Mutations in a minibinder against a Salinibacterium thioredoxin family protein

The target was a thioredoxin family protein from an unclassified Salinibacterium.

Target sequence: MTEQPTPRVRFELFTSAFCGSCHSARIVLGHAASVIPGAVVEEHDVAFDADYAEQHDITSTPTVIVRDAEGKQVFRAEGAPSMEQVLGAAALAIHD

Starting binder sequence: DDEDEYEIILDALIEILADLLDRFERREKNEEDRYPAKYLEARARLLSEIIEHISENGKGGSKKIKEKIKIIKNLLKELLKKLKKAA

Predicted complex (target, then binder):
Amino acid sequence: MTEQPTPRVRFELFTSAFCGSCHSARIVLGHAASVIPGAVVEEHDVAFDADYAEQHDITSTPTVIVRDAEGKQVFRAEGAPSMEQVLGAAALAIHD
Amino acid sequence: DDEDEYEIILDALIEILADLLDRFERREKNEEDRYPAKYLEARARLLSEIIEHISENGKGGSKKIKEKIKIIKNLLKELLKKLKKAA
């Protein structure tokens, strides 16, 4: 039997193979997740996860979506986000 | 180099806390309603969790890292004090 913990906040990162800022976005989200208890990063390559990317109207990469524990979107941004943006979104997801 | 990445996170926290304190002071002087106290409190609570997590996992850090953690703790204490008085 497998138990799957529910994260307090999910950072969804949409990437592509030819994405100049995706490395930067990956680094910022990775650092944020490393210091926020209960945070996870889920990376979605838009070519590999095309249906999921289309479902969320992903039109450029990187795109970052932040979701709370209930799956509600609390933040969305195109381009590599700043650490301030990421931590602010996490605060809304966890404490708002 | 790993310490440099850790410093990037700490510098971001200092910047966020300094900005939150500045926004609090501007709000009090200019009576802006863009950042109500509960919104600032949510951010302060998350930052408190992050600092405790970093302090637990950052043991044995350099003097530079320890000094930045001290700065962050002091800024956070100031922010929480101001938010408590405003509530």
């Amino acid at each position: 039997m497998t138990e799957q913990p529910t994260p307090r906040v999910r950072f969804e990162l949409f990437t592509s193979a030819f994405c100049g800022s995706c490395h930067s976005a990956r680094i910022v989200l990775g650092h944020a997740a490393s210091v926020i208890p209960g945070a996870v990063v889920e990376e979605h390559d838009v070519a590999f996860d095309a249906d999921y990317a289309e479902q969320h109207d992903i039109t450029s990469t990187p795109t970052v979506i932040v979701r709370d524990a209930e799956g509600k979107q609390v933040f969305r941004a195109e381009g590599a986000p700043s650490m301030e943006q990421v931590l602010g979104a996490a605060a809304l997801a966890i404490h708002d | 180099d790993d310490e440099d990445e850790y410093e990037i996170i700490l510098d971001a926290l200092i910047e966020i806390l300094a900005d939150l304190l500045d926004r609090f002071e501007r709000r009090e002087k200019n009576e802006e309603d863009r950042y109500p106290a509960k919104y600032l409190e949510a951010r302060a609570r998350l930052l408190s969790e992050i600092i405790e997590h970093i302090s637990e996992n950052g043991k044995g850090g350099s003097k530079k890292i320890k000094e930045k953690i001290k700065i962050i703790k002091n800024l956070l204490k100031e922010l929480l004090k101001k938010l408590k008085k405003a509530a």

All structures and effects on binding described here were computed rather than measured.

(1) With I54L in place, the binder was predicted to match the starting sequence, which remained the working design. Position 54, in the binder's second helix, rested against the target's V35 as either isoleucine or leucine. The two side chains are similar in size and hydrophobicity, and this contact appeared indifferent to where the chain branched.

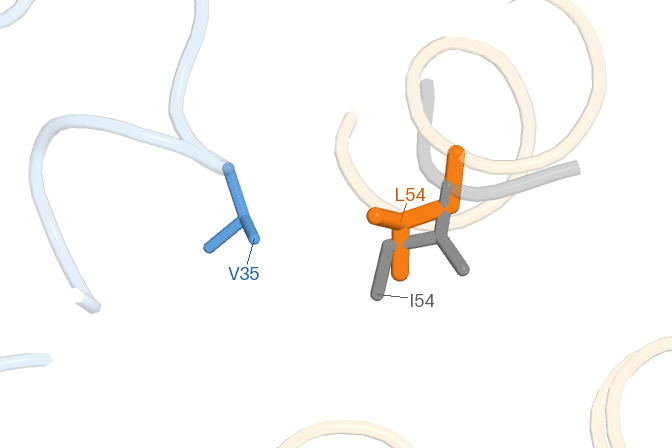
I54L beside the target's V35, with the old side chain in gray, the new one in orange and target residues in blue, as in all close-ups. In every panel, a dashed line is a polar contact in that particular model; the discussion ignores those that don't recur across predictions.

(2) Predicted affinity following E49H turned out far lower, and the mutation was discarded. The binder's E49, also in the second helix, had formed a salt bridge with R8 in a target loop and a hydrogen bond to the target's H95. With histidine, the binder could not be placed reliably on the target. Histidine is shorter and lacks a negative charge, so loss of the pairing with R8 was a plausible cause.

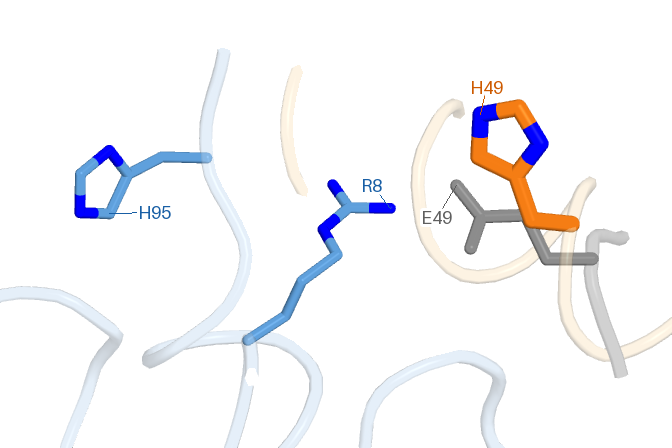
E49H with the target's R8 and H95.

(3) If tested, E49Y would be expected to come out behind the working design, and it was not kept. The modelled binding arrangement was again too uncertain to show what replaced the links to the target's R8 and H95. Tyrosine can form hydrogen bonds, but its bulky, neutral ring presumably made a poor substitute for a carboxylate facing arginine.

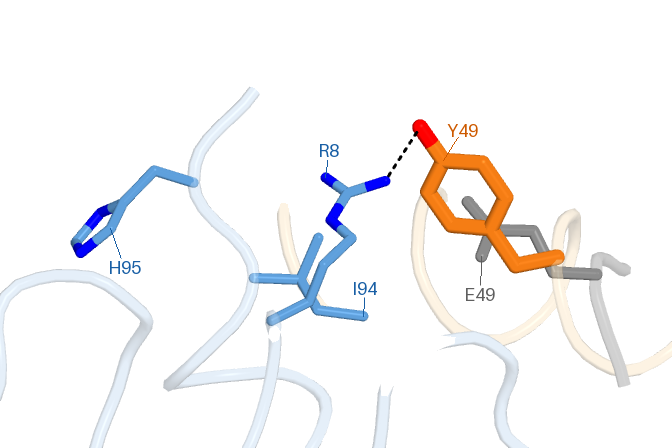
E49Y with the target's R8, I94 and H95.

(4) In this binder, E49K reduced predicted binding sharply and was rejected. No dependable arrangement of the complex emerged. Lysine reversed the charge of the residue that had paired with the target's R8, which could have turned an attraction into a repulsion.

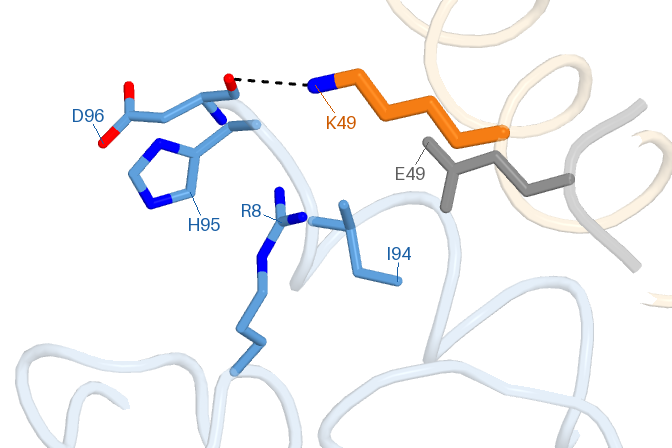
E49K with the target's R8, I94, H95 and D96.

(5) With I9V+D19N, the modelled complex seemed more tightly bound, and this mutant became the working design. Both positions lay in the binder's first helix. The smaller V9 kept the contacts that isoleucine had made with the target's H31 and V35. The binder's D19 had no consistent partner, whereas N19 just grazed the target's E84. Elsewhere, the binder's I16 gained contact with the target's M83, and its A42 with the target's A91. A smaller side chain may have let the helices settle closer, or removing a negative charge near E84 may have helped, but the two mutations were not separated.

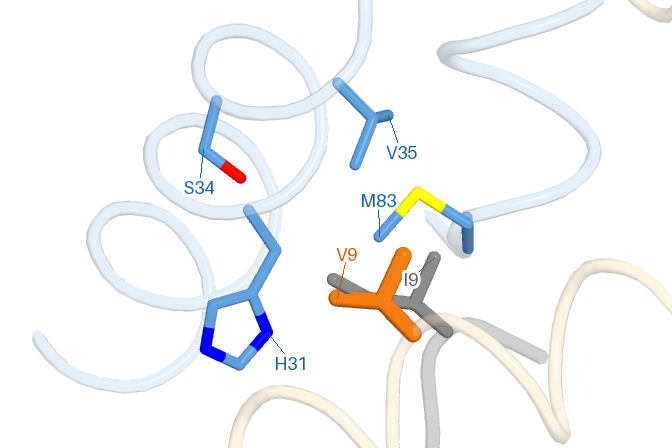
I9V with the target's H31, S34, V35 and M83.

(6) The R45H mutant was predicted to bind the target less strongly than the working design and was set aside. At position 45 of the binder's second helix, histidine lay against the target's H95, as arginine had. However, the hydrogen bond from the binder's E49 to that same H95 disappeared. The new ring may have disturbed this neighbouring interaction even while preserving its own contact.

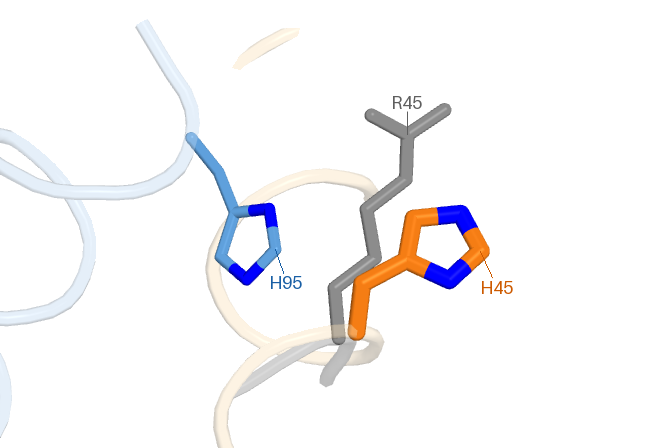
R45H with the target's H95.

(7) With A42E in place, the binder was predicted to underperform the working design by a wide margin, so alanine was retained. A42, in the binder's second helix, had nestled against the target's A91 and H95, and the mutant had no reliably modelled position on the target. The site probably offered too little room for glutamate and a poor environment for its charge.

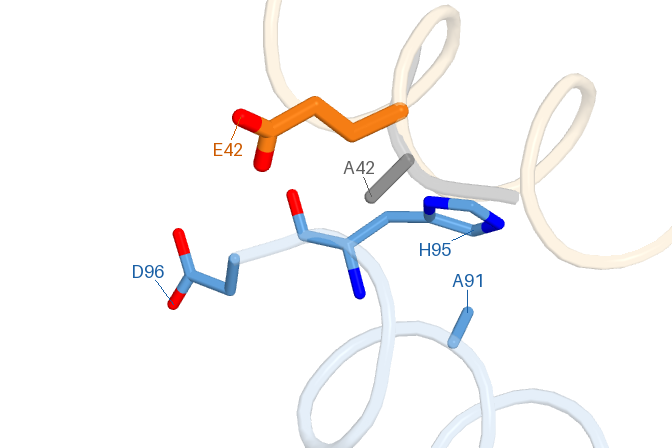
A42E, with the mutant laid onto the earlier design's pose, beside the target's A91, H95 and D96.

(8) Computed affinity following A12K+E49M turned out lower, and neither mutation was carried forward. In the binder's first helix, A12 had rested on the target's M83, which K12 only brushed. M49 lay against the target's R8 and I94, but without the salt bridge and hydrogen bond that glutamate had supplied. The result agreed with the earlier losses at position 49, although the lysine could also have contributed.

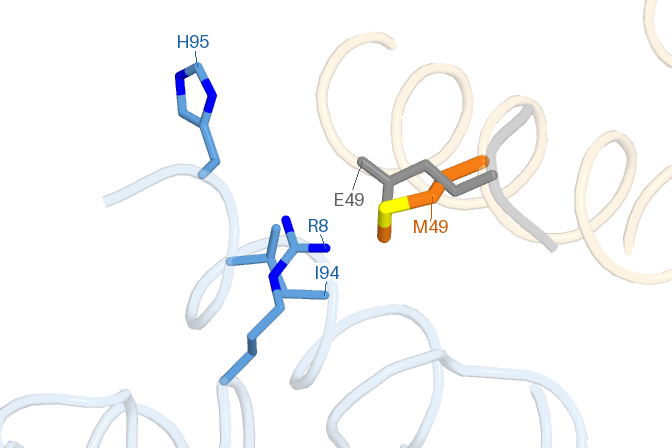
E49M with the target's R8, I94 and H95.

(9) A12D would be expected to come out ahead in a test of binding, and it joined I9V+D19N in the working design. The binder's D12 lay against the target's M83 just as alanine had, with no new salt bridge or hydrogen bond to the target. The contacts therefore did not explain the gain, though they showed that a short acidic side chain could be accommodated beside this methionine.

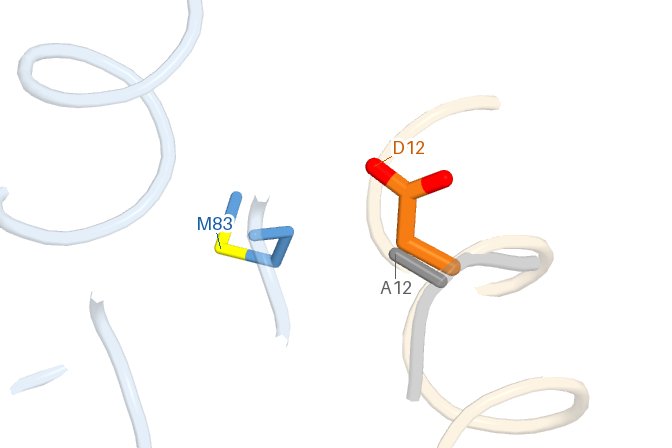
A12D with the target's M83.

(10) In this binder, R23F did not appreciably alter predicted binding and was not adopted. In the working design, R23 of the first helix formed a salt bridge with the target's E84, whereas phenylalanine found no lasting partner on the target. The bridge thus appeared dispensable, perhaps because an ion pair exposed to water often yields little net benefit.

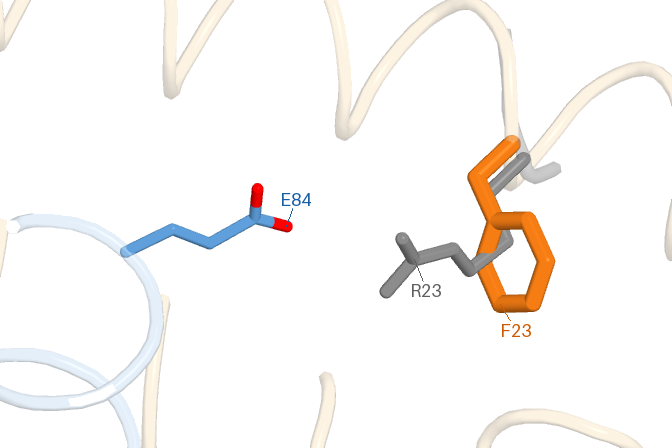
R23F with the target's E84.

(11) With E49R, the modelled complex seemed much more loosely bound, and the working design stood. The salt bridge to the target's R8 and the hydrogen bond to its H95 gave way to an arginine close to R8, bringing like charges together. Along the binder's second helix, R45, L46 and I50 also lost contact with the target's H95, I36 and L87, respectively. Repulsion at one position seemed to have loosened the packing around it.

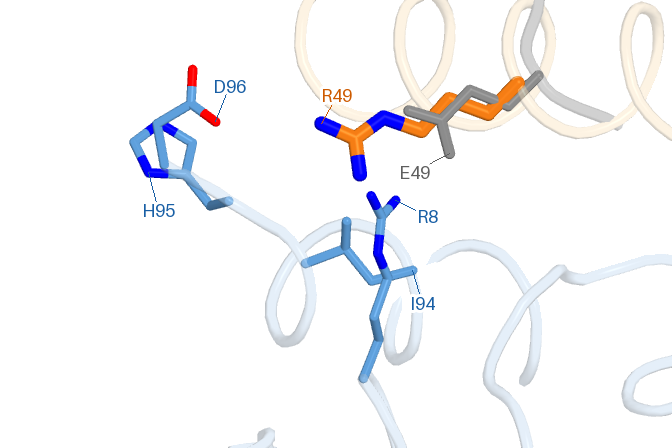
E49R with the target's R8, I94, H95 and D96.

(12) The L46I+E49R mutant was predicted to bind less strongly than the working design and was dropped. The binder shifted on the target. Its L46, in the second helix, had filled a hydrophobic patch formed by the target's I36, L87, A90 and A91, but I46 met only G88. R49, in place of glutamate's links to R8 and H95, lay against the target's A91 and hydrogen-bonded to its backbone.

The binder's E5, Y6 and L13 gained contacts with the target's S34, V35 and L87, respectively. Meanwhile its I16 left the target's M83, its Y39 left L92, and its R23 lost the bridge to E84. The predicted loss was milder than with E49R alone, possibly because the shift took the arginine away from R8.

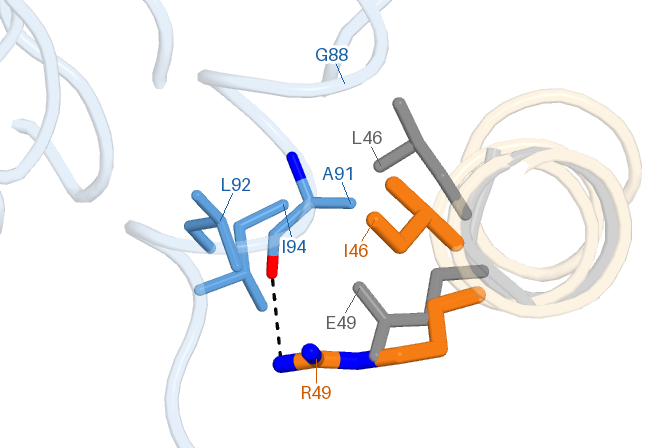
L46I+E49R, with the old binder laid onto the new pose, beside the target's G88, A91, L92 and I94.

(13) With R23N+K38R in place, the binder was predicted to perform about as well as the working design, which was left unchanged. The binder's N23 gave up the salt bridge to the target's E84 and made no steady contact instead. In the second helix, K38 had formed a salt bridge with the target's terminal D96, which R38 scarcely reached. Neither ion pair seemed essential in this background, consistent with the result for R23F.

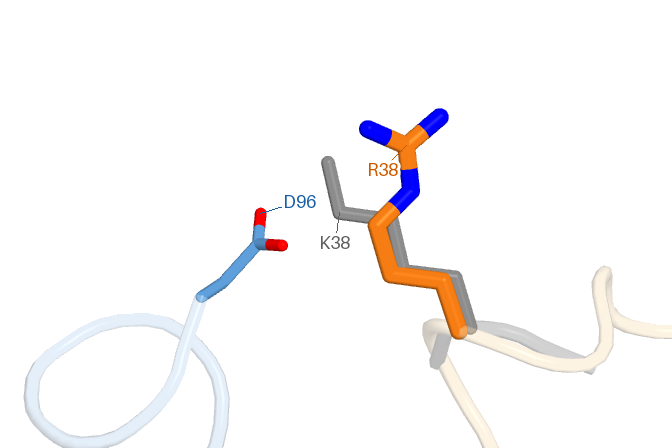
K38R with the target's D96.

(14) Predicted affinity following I16E+I54L turned out far lower, and the pair was rejected. The binder's I16 had sat against the target's M83, E84 and L87. Glutamate kept the L87 contact but lost M83 and placed a negative charge near E84. L54 still met the target's V35, while the binder's R43 gained contact with the target's A91 and its I50 lost L87. Since I54L alone had been neutral in the starting sequence, the likelier cause was I16E, which put an acid on a largely hydrophobic patch next to another acid.

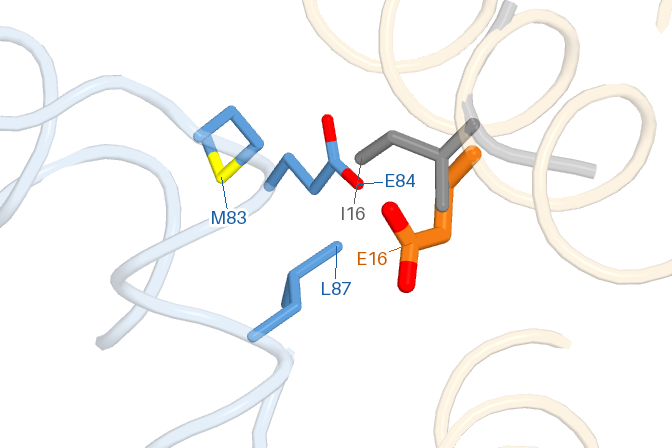
I16E with the target's M83, E84 and L87.

(15) If tested, E5V+K38R would be expected to come out ahead of the working design, and both mutations were carried forward. Near the start of the binder's first helix, E5 had hydrogen-bonded to the target's H31, whereas V5 made a nonpolar contact with it. The binder's Y6 also came against the target's V35. This time R38 preserved the salt bridge that lysine had made with the target's D96. Closer hydrophobic packing around H31 and V35 offered one explanation, but neither mutation was examined alone.

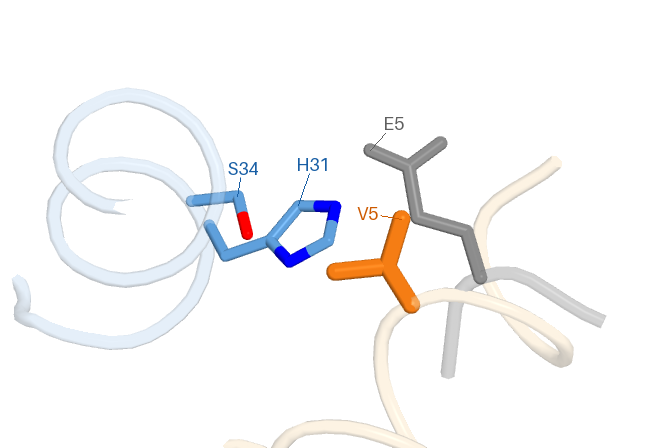
E5V with the target's H31 and S34.

(16) In this binder, R43L boosted predicted binding and entered the working design. R43, in the second helix, had lain against the target's G88, while leucine met L87 and A91. The binder's Y39 now reached G88, and its loop residue Y35 formed a hydrogen bond to the target's E84 as the bridge from R23 to E84 was lost. A compact hydrophobic side chain probably suited this nonpolar face of the target helix better than a long, charged one.

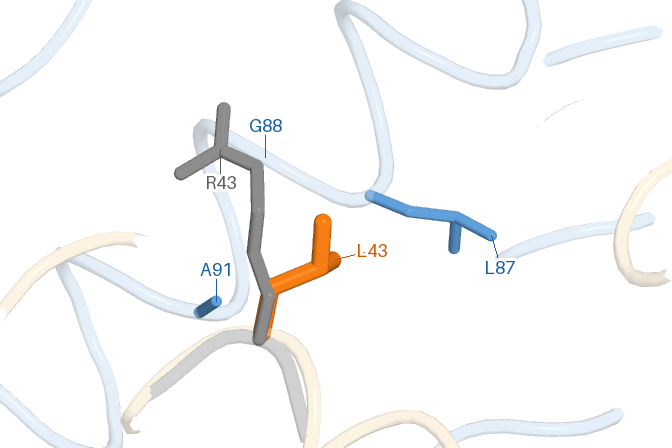
R43L with the target's L87, G88 and A91.

(17) With R45A, the modelled complex seemed about as tightly bound, and the working design kept its arginine. Alanine still touched the target's H95, and the binder's neighbouring L46 gained contact with that residue too. The length and charge of R45 therefore appeared unnecessary, perhaps because L46 could cover part of the vacated surface.

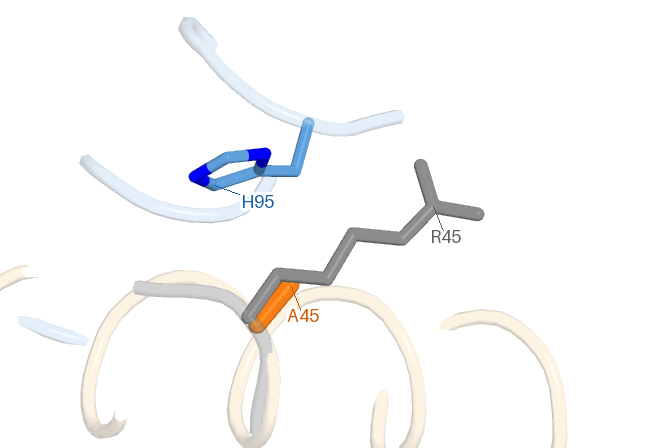
R45A with the target's H95.

(18) The R45N mutant was predicted to bind about as strongly as the working design and was not taken up. Asparagine kept the contact with the target's H95, which the binder's L46 again joined. Arginine, alanine and asparagine were thus all tolerated, suggesting that the earlier loss with histidine reflected its ring rather than the removal of arginine.

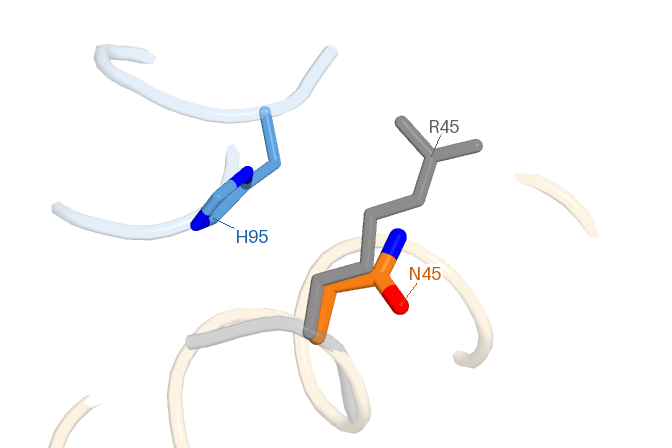
R45N with the target's H95.

(19) With D12E+I50F in place, the binder was predicted to underperform the working design, and both mutations were discarded. The longer E12 left the target's M83 to lie against H31 and hydrogen-bond to it. In the second helix, I50 had touched the target's V35, I36 and L87, but phenylalanine kept only V35. The binder's L13 and A42 gained contacts with the target's V35 and L92, respectively, while its V5 and I8 lost H31 and its Y6 lost V35. The glutamate may have displaced the first helix, or the ring may have fitted poorly where isoleucine had sat; the pair did not distinguish these possibilities.

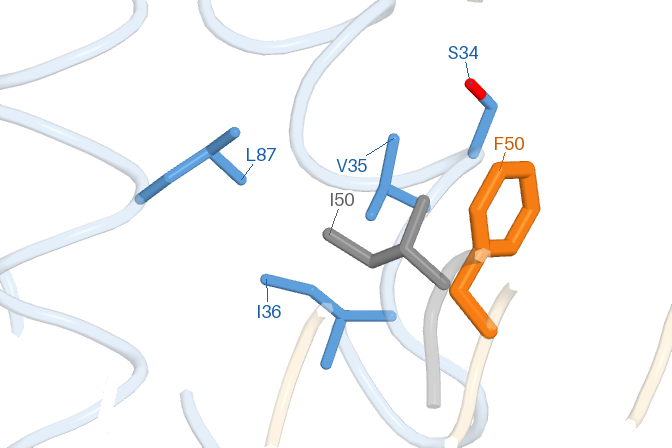
I50F with the target's S34, V35, I36 and L87.

The best design overall was the one reached with mutant 16, carrying E5V+I9V+A12D+D19N+K38R+R43L. It was predicted to bind far better than the starting sequence, and its interface was modelled with confidence.

Final binder sequence: DDEDVYEIVLDDLIEILANLLDRFERREKNEEDRYPARYLEALARLLSEIIEHISENGKGGSKKIKEKIKIIKNLLKELLKKLKKAA

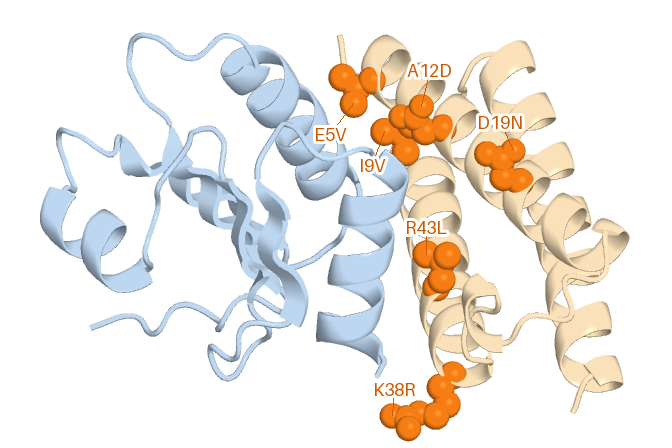
The whole final complex, with the target in pale blue, the binder in pale orange and the side chains that differ from the start as orange spheres.

Taken together, the predictions favoured a binder that covered the target's hydrophobic helical surface with aliphatic side chains and offered an acid to its R8. Glutamate at binder position 49, paired with the target's R8 and H95, was the clearest preference: every mutant that replaced it fared worse, and histidine, lysine or arginine alone fared far worse. The binder's L43, L46 and I50 covered the patch around the target's I36, L87, A90 and A91, with I16 against M83 and a small alanine at position 42 beside A91 and H95. Around the target's H31 and V35, the favoured design used V5, Y6, I8, V9, H53 and I54, with H53 also hydrogen-bonding to the backbone of the target's S34 and leucine tolerated at position 54.

Aspartate was preferred to alanine at binder position 12, for reasons the contacts left open, while positions 23 and 45 were more permissive. The predictions argued against positive charge facing the target's R8, glutamate at binder position 42 and histidine at 45. Less directly, because these came in double mutants, they also argued against an acid at position 16 and against longer or bulkier side chains at positions 12 and 50.